# Changing a minibinder against Phytophthora NPP1-type protein

The target is the necrosis inducing-like protein, NPP1 type, from Phytophthora.

Target sequence: MNFRVLLVKFKPQLHLKEGCHPYPAVQEDGSVSGGLKWAGKQGGDCKGSKLGSQVYARSTWFGDVWAIMYAWYFPKGREAVSMHPYARFFGHRHNWEYAIVWIDNPALDDPAILGVSMSAATSYSKRAPPMAKYLDGDSLKVEYYSNAVVASTALRLTKTKGEFQDLVTWDQLPDAARNALIDTDWDTTLFNTAGAKFPLKDGVFNETLAKAYPL

Starting minibinder, the first baseline: NLLDKIDPEDPDVQEVVKFTVKSIRKVAKNPDSIFDLMLKENLKKFEKLLKKKGVSEKQLKKFMPPFKDFLVAIFKAAKKQFKEEEKEEKE

Predicted structure:
Amino acid sequence: MNFRVLLVKFKPQLHLKEGCHPYPAVQEDGSVSGGLKWAGKQGGDCKGSKLGSQVYARSTWFGDVWAIMYAWYFPKGREAVSMHPYARFFGHRHNWEYAIVWIDNPALDDPAILGVSMSAATSYSKRAPPMAKYLDGDSLKVEYYSNAVVASTALRLTKTKGEFQDLVTWDQLPDAARNALIDTDWDTTLFNTAGAKFPLKDGVFNETLAKAYPL
Amino acid sequence: NLLDKIDPEDPDVQEVVKFTVKSIRKVAKNPDSIFDLMLKENLKKFEKLLKKKGVSEKQLKKFMPPFKDFLVAIFKAAKKQFKEEEKEEKE
């Protein structure tokens, strides 16, 4: 079974409503992004990297279903609505957001999406099944936005077409890059563990799948 | 420029912001019971923080009223969005 083909098939589109564009978190040699201070405008200095943008993916069996987590890295995030000048107090360096696509059976000729789970700080947005208006072929349309309830950026389903980022799978990362993602403390603040955790790390990945399970 | 003197990465600043973030989440889910309490506690914590960082009493009197309006707007936005999400869940 070639699971990379499935990860490409089900790779979501990302529409950027607010804040930063996604950035590479790590280089092949294990160099990691330093991130950005969050003072100033929510999307200031982060509207695209010369190095491109990536989506990091890891998949596994979870009981009888196949789970694919797609994670995007942003150099900074905001906990509060960002339009006001006082919002400069509310943010953090480094922000990770993810969507989990839940598949019935990867061995089928035409595997079906059973559900989707999306990061929302310490909670999740879940749909099982997602409605057809949120799909473009096999790709879910996902939106990065500011969520007032969770006081954080988050992901949600959207009817608006987004863009694809280059897929980097967990198994295909060079050892230096994978180890750097694991070993980096992405939480440079005293308080925020939401969006500051690398979601594909062992332990975090499994715990998140269990909590985000939508079926 | 007053806001430019406050380093957002300062641990004291981050502790106060952490309390505000938790307050917003509580107010969104329980607006009738805790709105005024969370607003009052957040204003106290920010005033104390700014005094510790050397902000004068005159500057505080100018800063705190519009900051209160900002917090109220955030709390109200959280309440509104929570109600909208409840309606969407029933659909």

All structures and binding effects described here are computed predictions, not experimental measurements.

## 1. What do I6E, I24Y and F63Y do together?

Predicted affinity decreases, and the baseline stays. Glu6, in the binder's opening loop, and Tyr24, in helix 1, keep their respective contacts with target Phe89 and Ala151. In helix 3, Tyr63 only grazes target Tyr86, where phenylalanine sat snugly. Contacts with target Glu79, Arg88 and Thr189 also loosen, but no single change can be blamed.

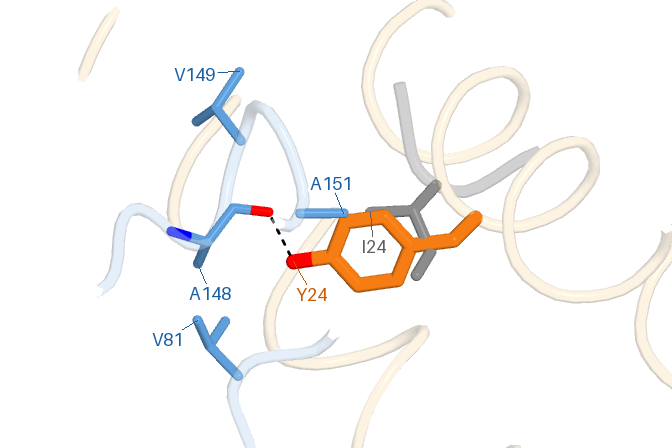
I24Y, with the old side chain gray, the new one orange, and target Val81, Ala148, Val149 and Ala151 blue. Only one of the repeated predictions is pictured each time, with dashes for its possible hydrogen bonds; a bond that most other predictions lack is treated as absent in the text.

## 2. How does the binder fare with D4T, K18R and F46D?

It ranks far lower, and the changes are dropped. The variant cannot be placed reliably on the target. Plausible causes are the loss of Asp4's salt bridge to target Arg88, and a charge in helix 2 where Phe46 lay against target Phe90.

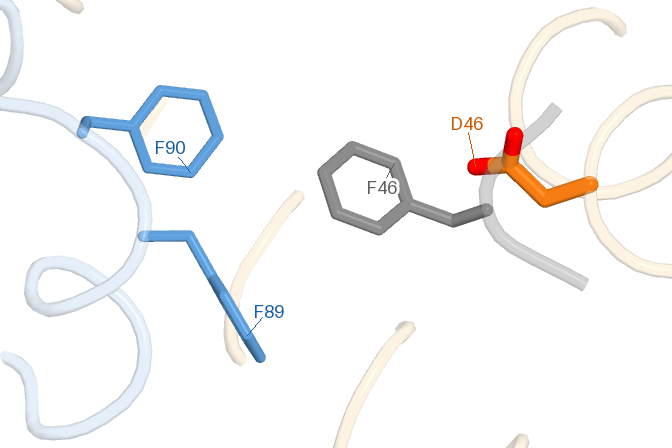
F46D, laid onto the baseline pose, with target Phe89 and Phe90.

## 3. What does E9D do alone?

The variant is predicted to bind worse and is set aside. The binder's loop residue Glu9 lies against target Lys37 and Trp38 and forms a salt bridge with target Arg93. Aspartate keeps the charge but merely brushes Trp38, suggesting that it is too short.

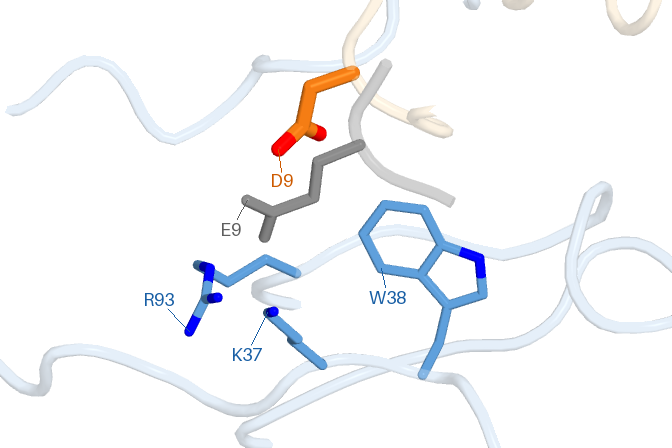
E9D beside target Lys37, Trp38 and Arg93.

## 4. What follows from P8L, A28T and Q81K?

Predicted affinity is lower, so the baseline stands. Binder Leu8 adds contacts with target Arg88 and Phe89, while Thr28 has no lasting partner. In helix 3, Lys81 gives up glutamine's hydrogen bonds to target Asn147 and the Ala148 backbone, which may outweigh the added contacts.

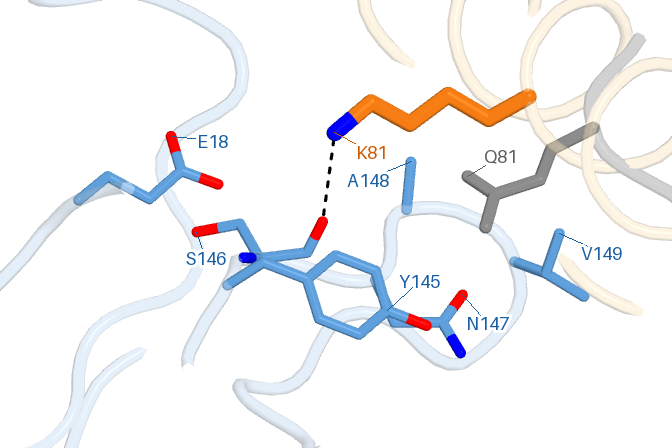
Q81K with target Glu18 and Tyr145 through Val149.

## 5. Where do R25P, N42S and P66S leave the design?

It ranks higher, and all three changes enter the baseline. In helix 3, Ser66 stays against target Tyr86 and adds a hydrogen bond that proline's side chain cannot make. In helix 1, Pro25 loses arginine's bond to the target Val150 backbone, while Val21 gains contact with target Phe90. Binder position 42 remains off the interface. The new bond may help, though this step does not isolate it.

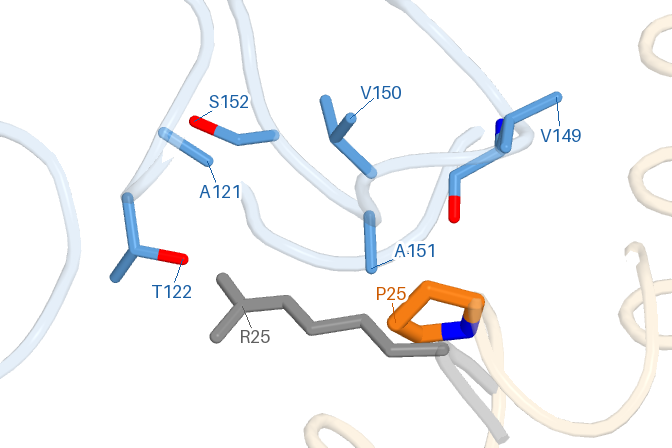
R25P near target Ala121, Thr122 and Val149 through Ser152.

## 6. How does Q81I affect binding?

Predicted affinity decreases, so the binder keeps Gln81. Isoleucine still rests against target Ala148 and Val149, but its hydrocarbon side chain cannot hydrogen-bond to Asn147 or the Ala148 backbone. This patch appears to reward a polar partner as well as a close fit.

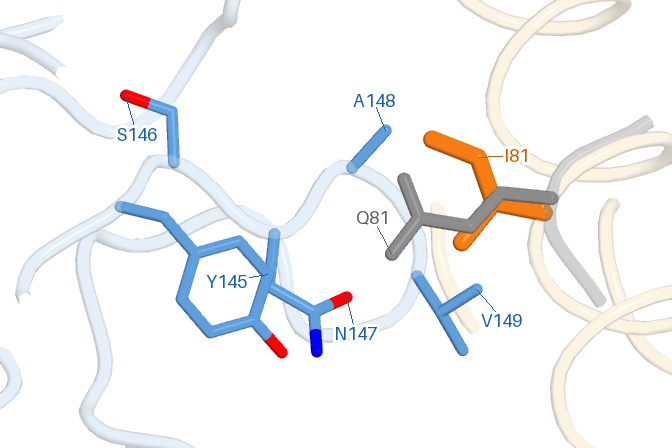
Q81I alongside target Tyr145 through Val149.

## 7. What happens with F67M, F70E and Q81R?

Predicted affinity is far lower, and none is kept. No dependable bound arrangement emerges. In the baseline, binder Phe67 and Phe70 both meet target Tyr86 and Phe90, so a carboxylate among these rings is probably costly. Replacing binder Gln81 may add to the penalty.

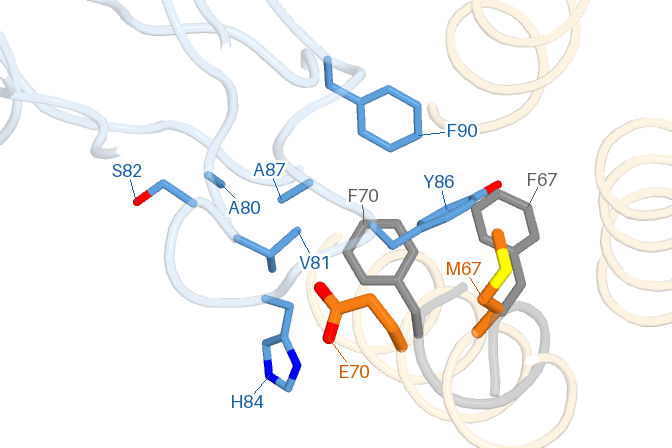
F70E and F67M with target residues including His84, Tyr86, Ala87 and Phe90.

## 8. What is the effect of L3F, P25K and L71V?

The set is predicted to be very damaging and is discarded. Binder Phe3 preserves leucine's contacts, Lys25 reaches target Val150, and Val71 loses a faint touch on target Phe90. Binder Phe46 and Phe63 also disengage from target Phe90 and Tyr86, respectively. Looser aromatic packing may contribute, but the contacts do not clearly explain so large a fall.

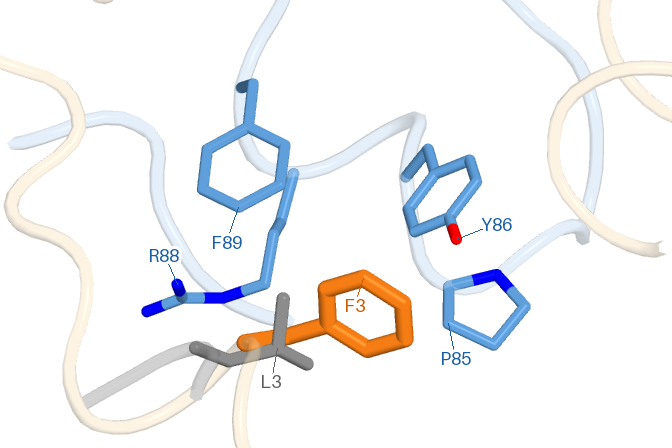
L3F beside target Pro85, Tyr86, Arg88 and Phe89.

## 9. What does E9R do alone?

The variant is predicted to bind far worse, so the binder retains Glu9. Reversing the charge removes the salt bridge to target Arg93, and arginine instead skims target Asp187 through Leu190. Binder Pro8 also leaves target Trp38. Together with E9D, this suggests that the position needs both negative charge and reach.

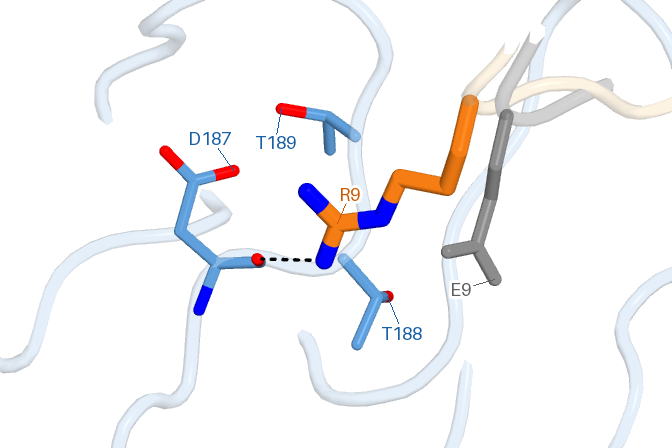
E9R, with the old binder laid onto the new pose, near target Asp187, Thr188 and Thr189.

## 10. How do I6R, K18L and F70Y compare with the baseline?

The combination ranks far lower and is dropped. Binder Arg6 still meets target Phe89, but Leu18 largely loses lysine's contact with target Phe191. Binder Tyr70 keeps its neighbours and adds a hydrogen bond to the target Ala87 backbone. Burying a hydroxyl can cost more than such a bond repays, though the contacts leave the size of the loss unexplained.

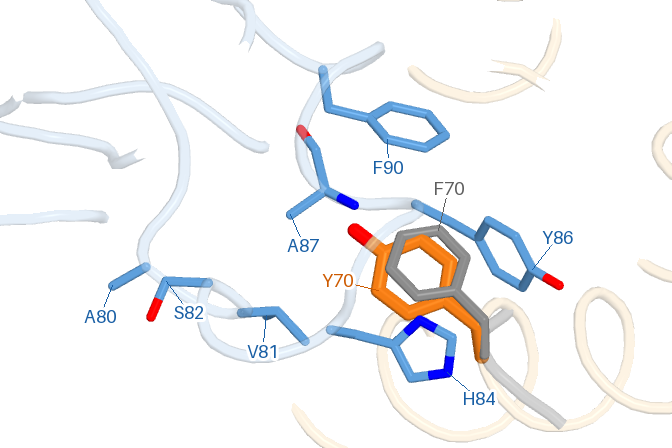
F70Y among target residues including His84, Tyr86, Ala87 and Phe90.

## 11. What comes of Q81Y?

Predicted affinity is lower, leaving the baseline unchanged. Tyrosine loses glutamine's hydrogen bonds and only brushes target Ala120, Ala121, Tyr145 and Asn147. The binder shifts, and its Gln14 and Lys18 lose contacts along the target's Thr189 to Phe191 loop. The ring seems a poor fit for the amide's site.

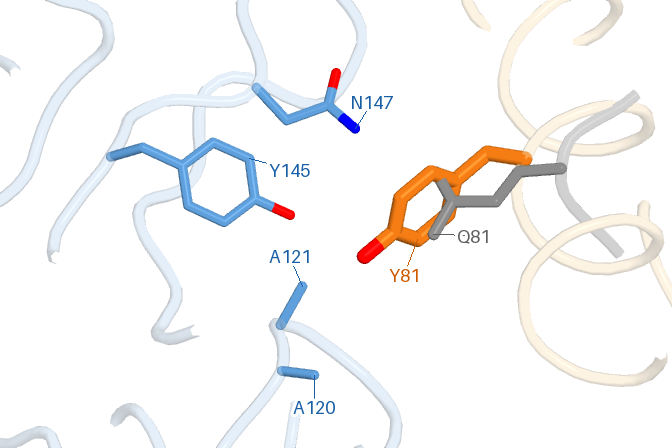
Q81Y, with the old binder laid onto the new pose, near target Ala120, Ala121, Tyr145 and Asn147.

## 12. What do V21I, I74Q and E85M do together?

The design is predicted to bind worse, and the set is not kept. Binder Ile21 trades target Glu79 for Ala151 and Phe191. In helix 3, Gln74 hydrogen-bonds to that Glu79, while Met85 stays at the fringe. Binder Ile24 and Phe46 lose target Ala151 and Phe90, respectively, so the new contacts may come at the expense of existing ones.

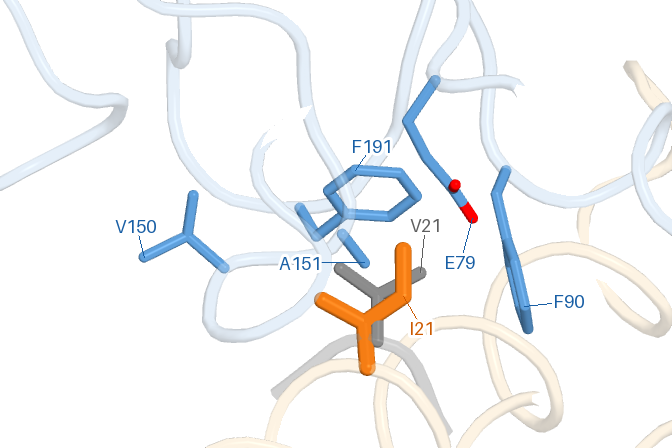
V21I with target Glu79, Phe90, Val150, Ala151 and Phe191.

## 13. How does the binder fare with T20V, F63E and E85M?

Predicted affinity increases, and all three join the baseline. In helix 1, Val20 offers target Phe90 a methyl in place of threonine's hydroxyl, plausibly a better match for the ring. Binder Glu63 replaces packing against target Tyr86 with a hydrogen bond, and binder Phe46 switches from target Phe90 to Tyr86. Binder Met85 now settles against target Val149. It also appeared in step 12, so its own contribution is uncertain.

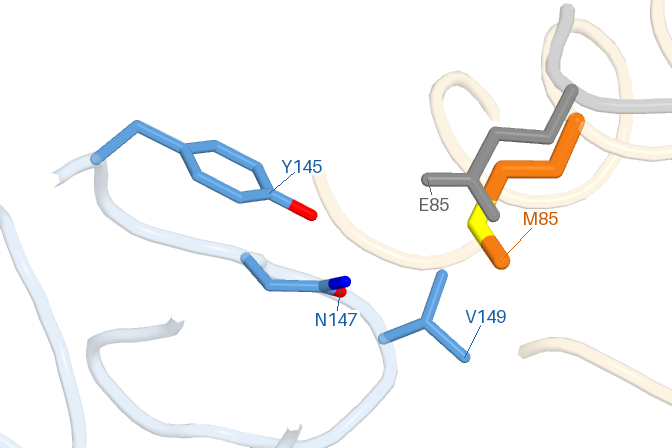
E85M beside target Tyr145, Asn147 and Val149.

## 14. What is the effect of V17F?

The change is predicted to be damaging, so valine stays. Phenylalanine meets the same target residues, Phe89 and Phe90, but farther along helix 1, Val21 loses target Glu79 and Ile24 loses target Ala151. The extra bulk probably disturbs how the helix sits, despite some new contacts from helix 3.

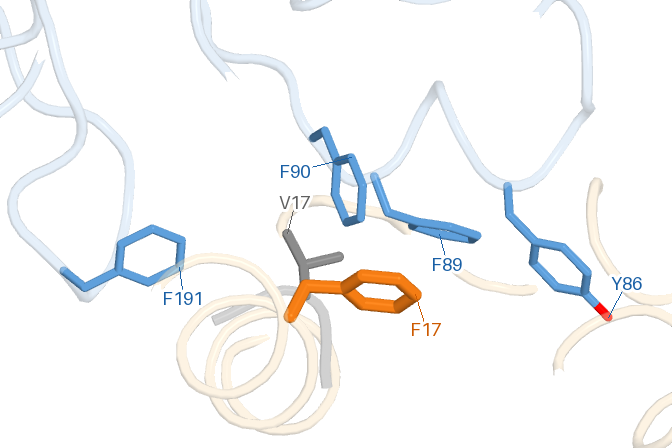
V17F among target Tyr86, Phe89, Phe90 and Phe191.

## 15. How does A73L affect binding?

It is predicted to be advantageous and is carried forward. Ala73, in binder helix 3, has no consistent contact with the target, whereas leucine reaches target His84. The longer nonpolar side chain likely extends the interface without displacing other contacts.

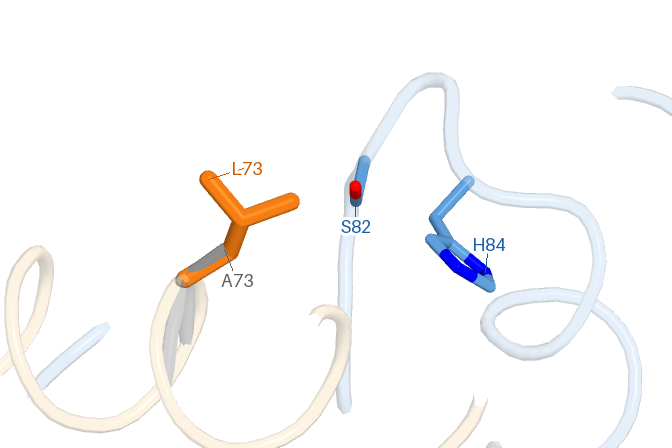
A73L near target Ser82 and His84.

## 16. What follows from I24Q, P25L and Q81F?

The variant ranks lower, and the baseline holds. Binder Gln24 hydrogen-bonds to the backbone of target Ala148 and Val150, and binder Leu25 meets target Thr122 and Val150. Binder Phe81 reaches target Ala120 and Ala121 but forfeits glutamine's bond to Ala148. That loss fits the earlier replacements of Gln81, although the other changes may share responsibility.

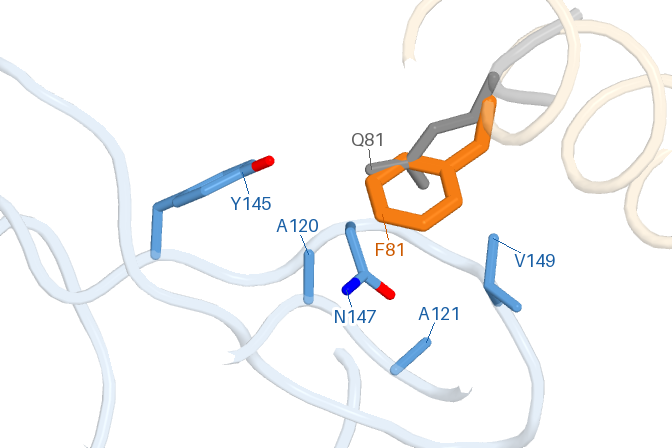
Q81F, with the old binder laid onto the new pose, near target Ala120, Ala121, Tyr145, Asn147 and Val149.

## Which design ranks highest?

The design from step 15 is predicted to bind far better than the start, and its interface is modelled with confidence. It carries T20V, R25P, N42S, F63E, P66S, A73L and E85M.

Final sequence: NLLDKIDPEDPDVQEVVKFVVKSIPKVAKNPDSIFDLMLKESLKKFEKLLKKKGVSEKQLKKEMPSFKDFLVLIFKAAKKQFKEMEKEEKE

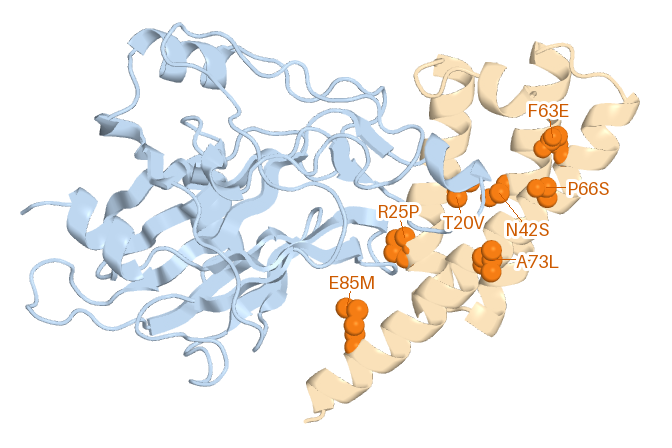
The final complex, with the target pale blue, the binder pale orange and side chains that differ from the start as orange spheres.

## What does this target want from a binder?

The predictions favor nonpolar cover for target Tyr86, Phe89 and Phe90, supplied by binder Leu3, Ile6, Val17, Val20, Val21, Phe46, Phe67 and Phe70. They prefer compact valine to phenylalanine at binder position 17, and leucine to alanine at 73, where it reaches target His84.

They also favor two polar anchors: binder Glu9 for target Arg93, and binder Gln81 for the target Ala148 backbone. In the final model, binder Glu63 and Ser66 hydrogen-bond to target Tyr86 and His84, respectively, and binder Met85 meets target Val149, though each is supported only as part of a group.

On these predictions, avoid shortening Glu9, reversing its charge or replacing Gln81. With less certainty, avoid acidic side chains at binder positions 46 and 70. Added contacts alone do not ensure higher predicted affinity.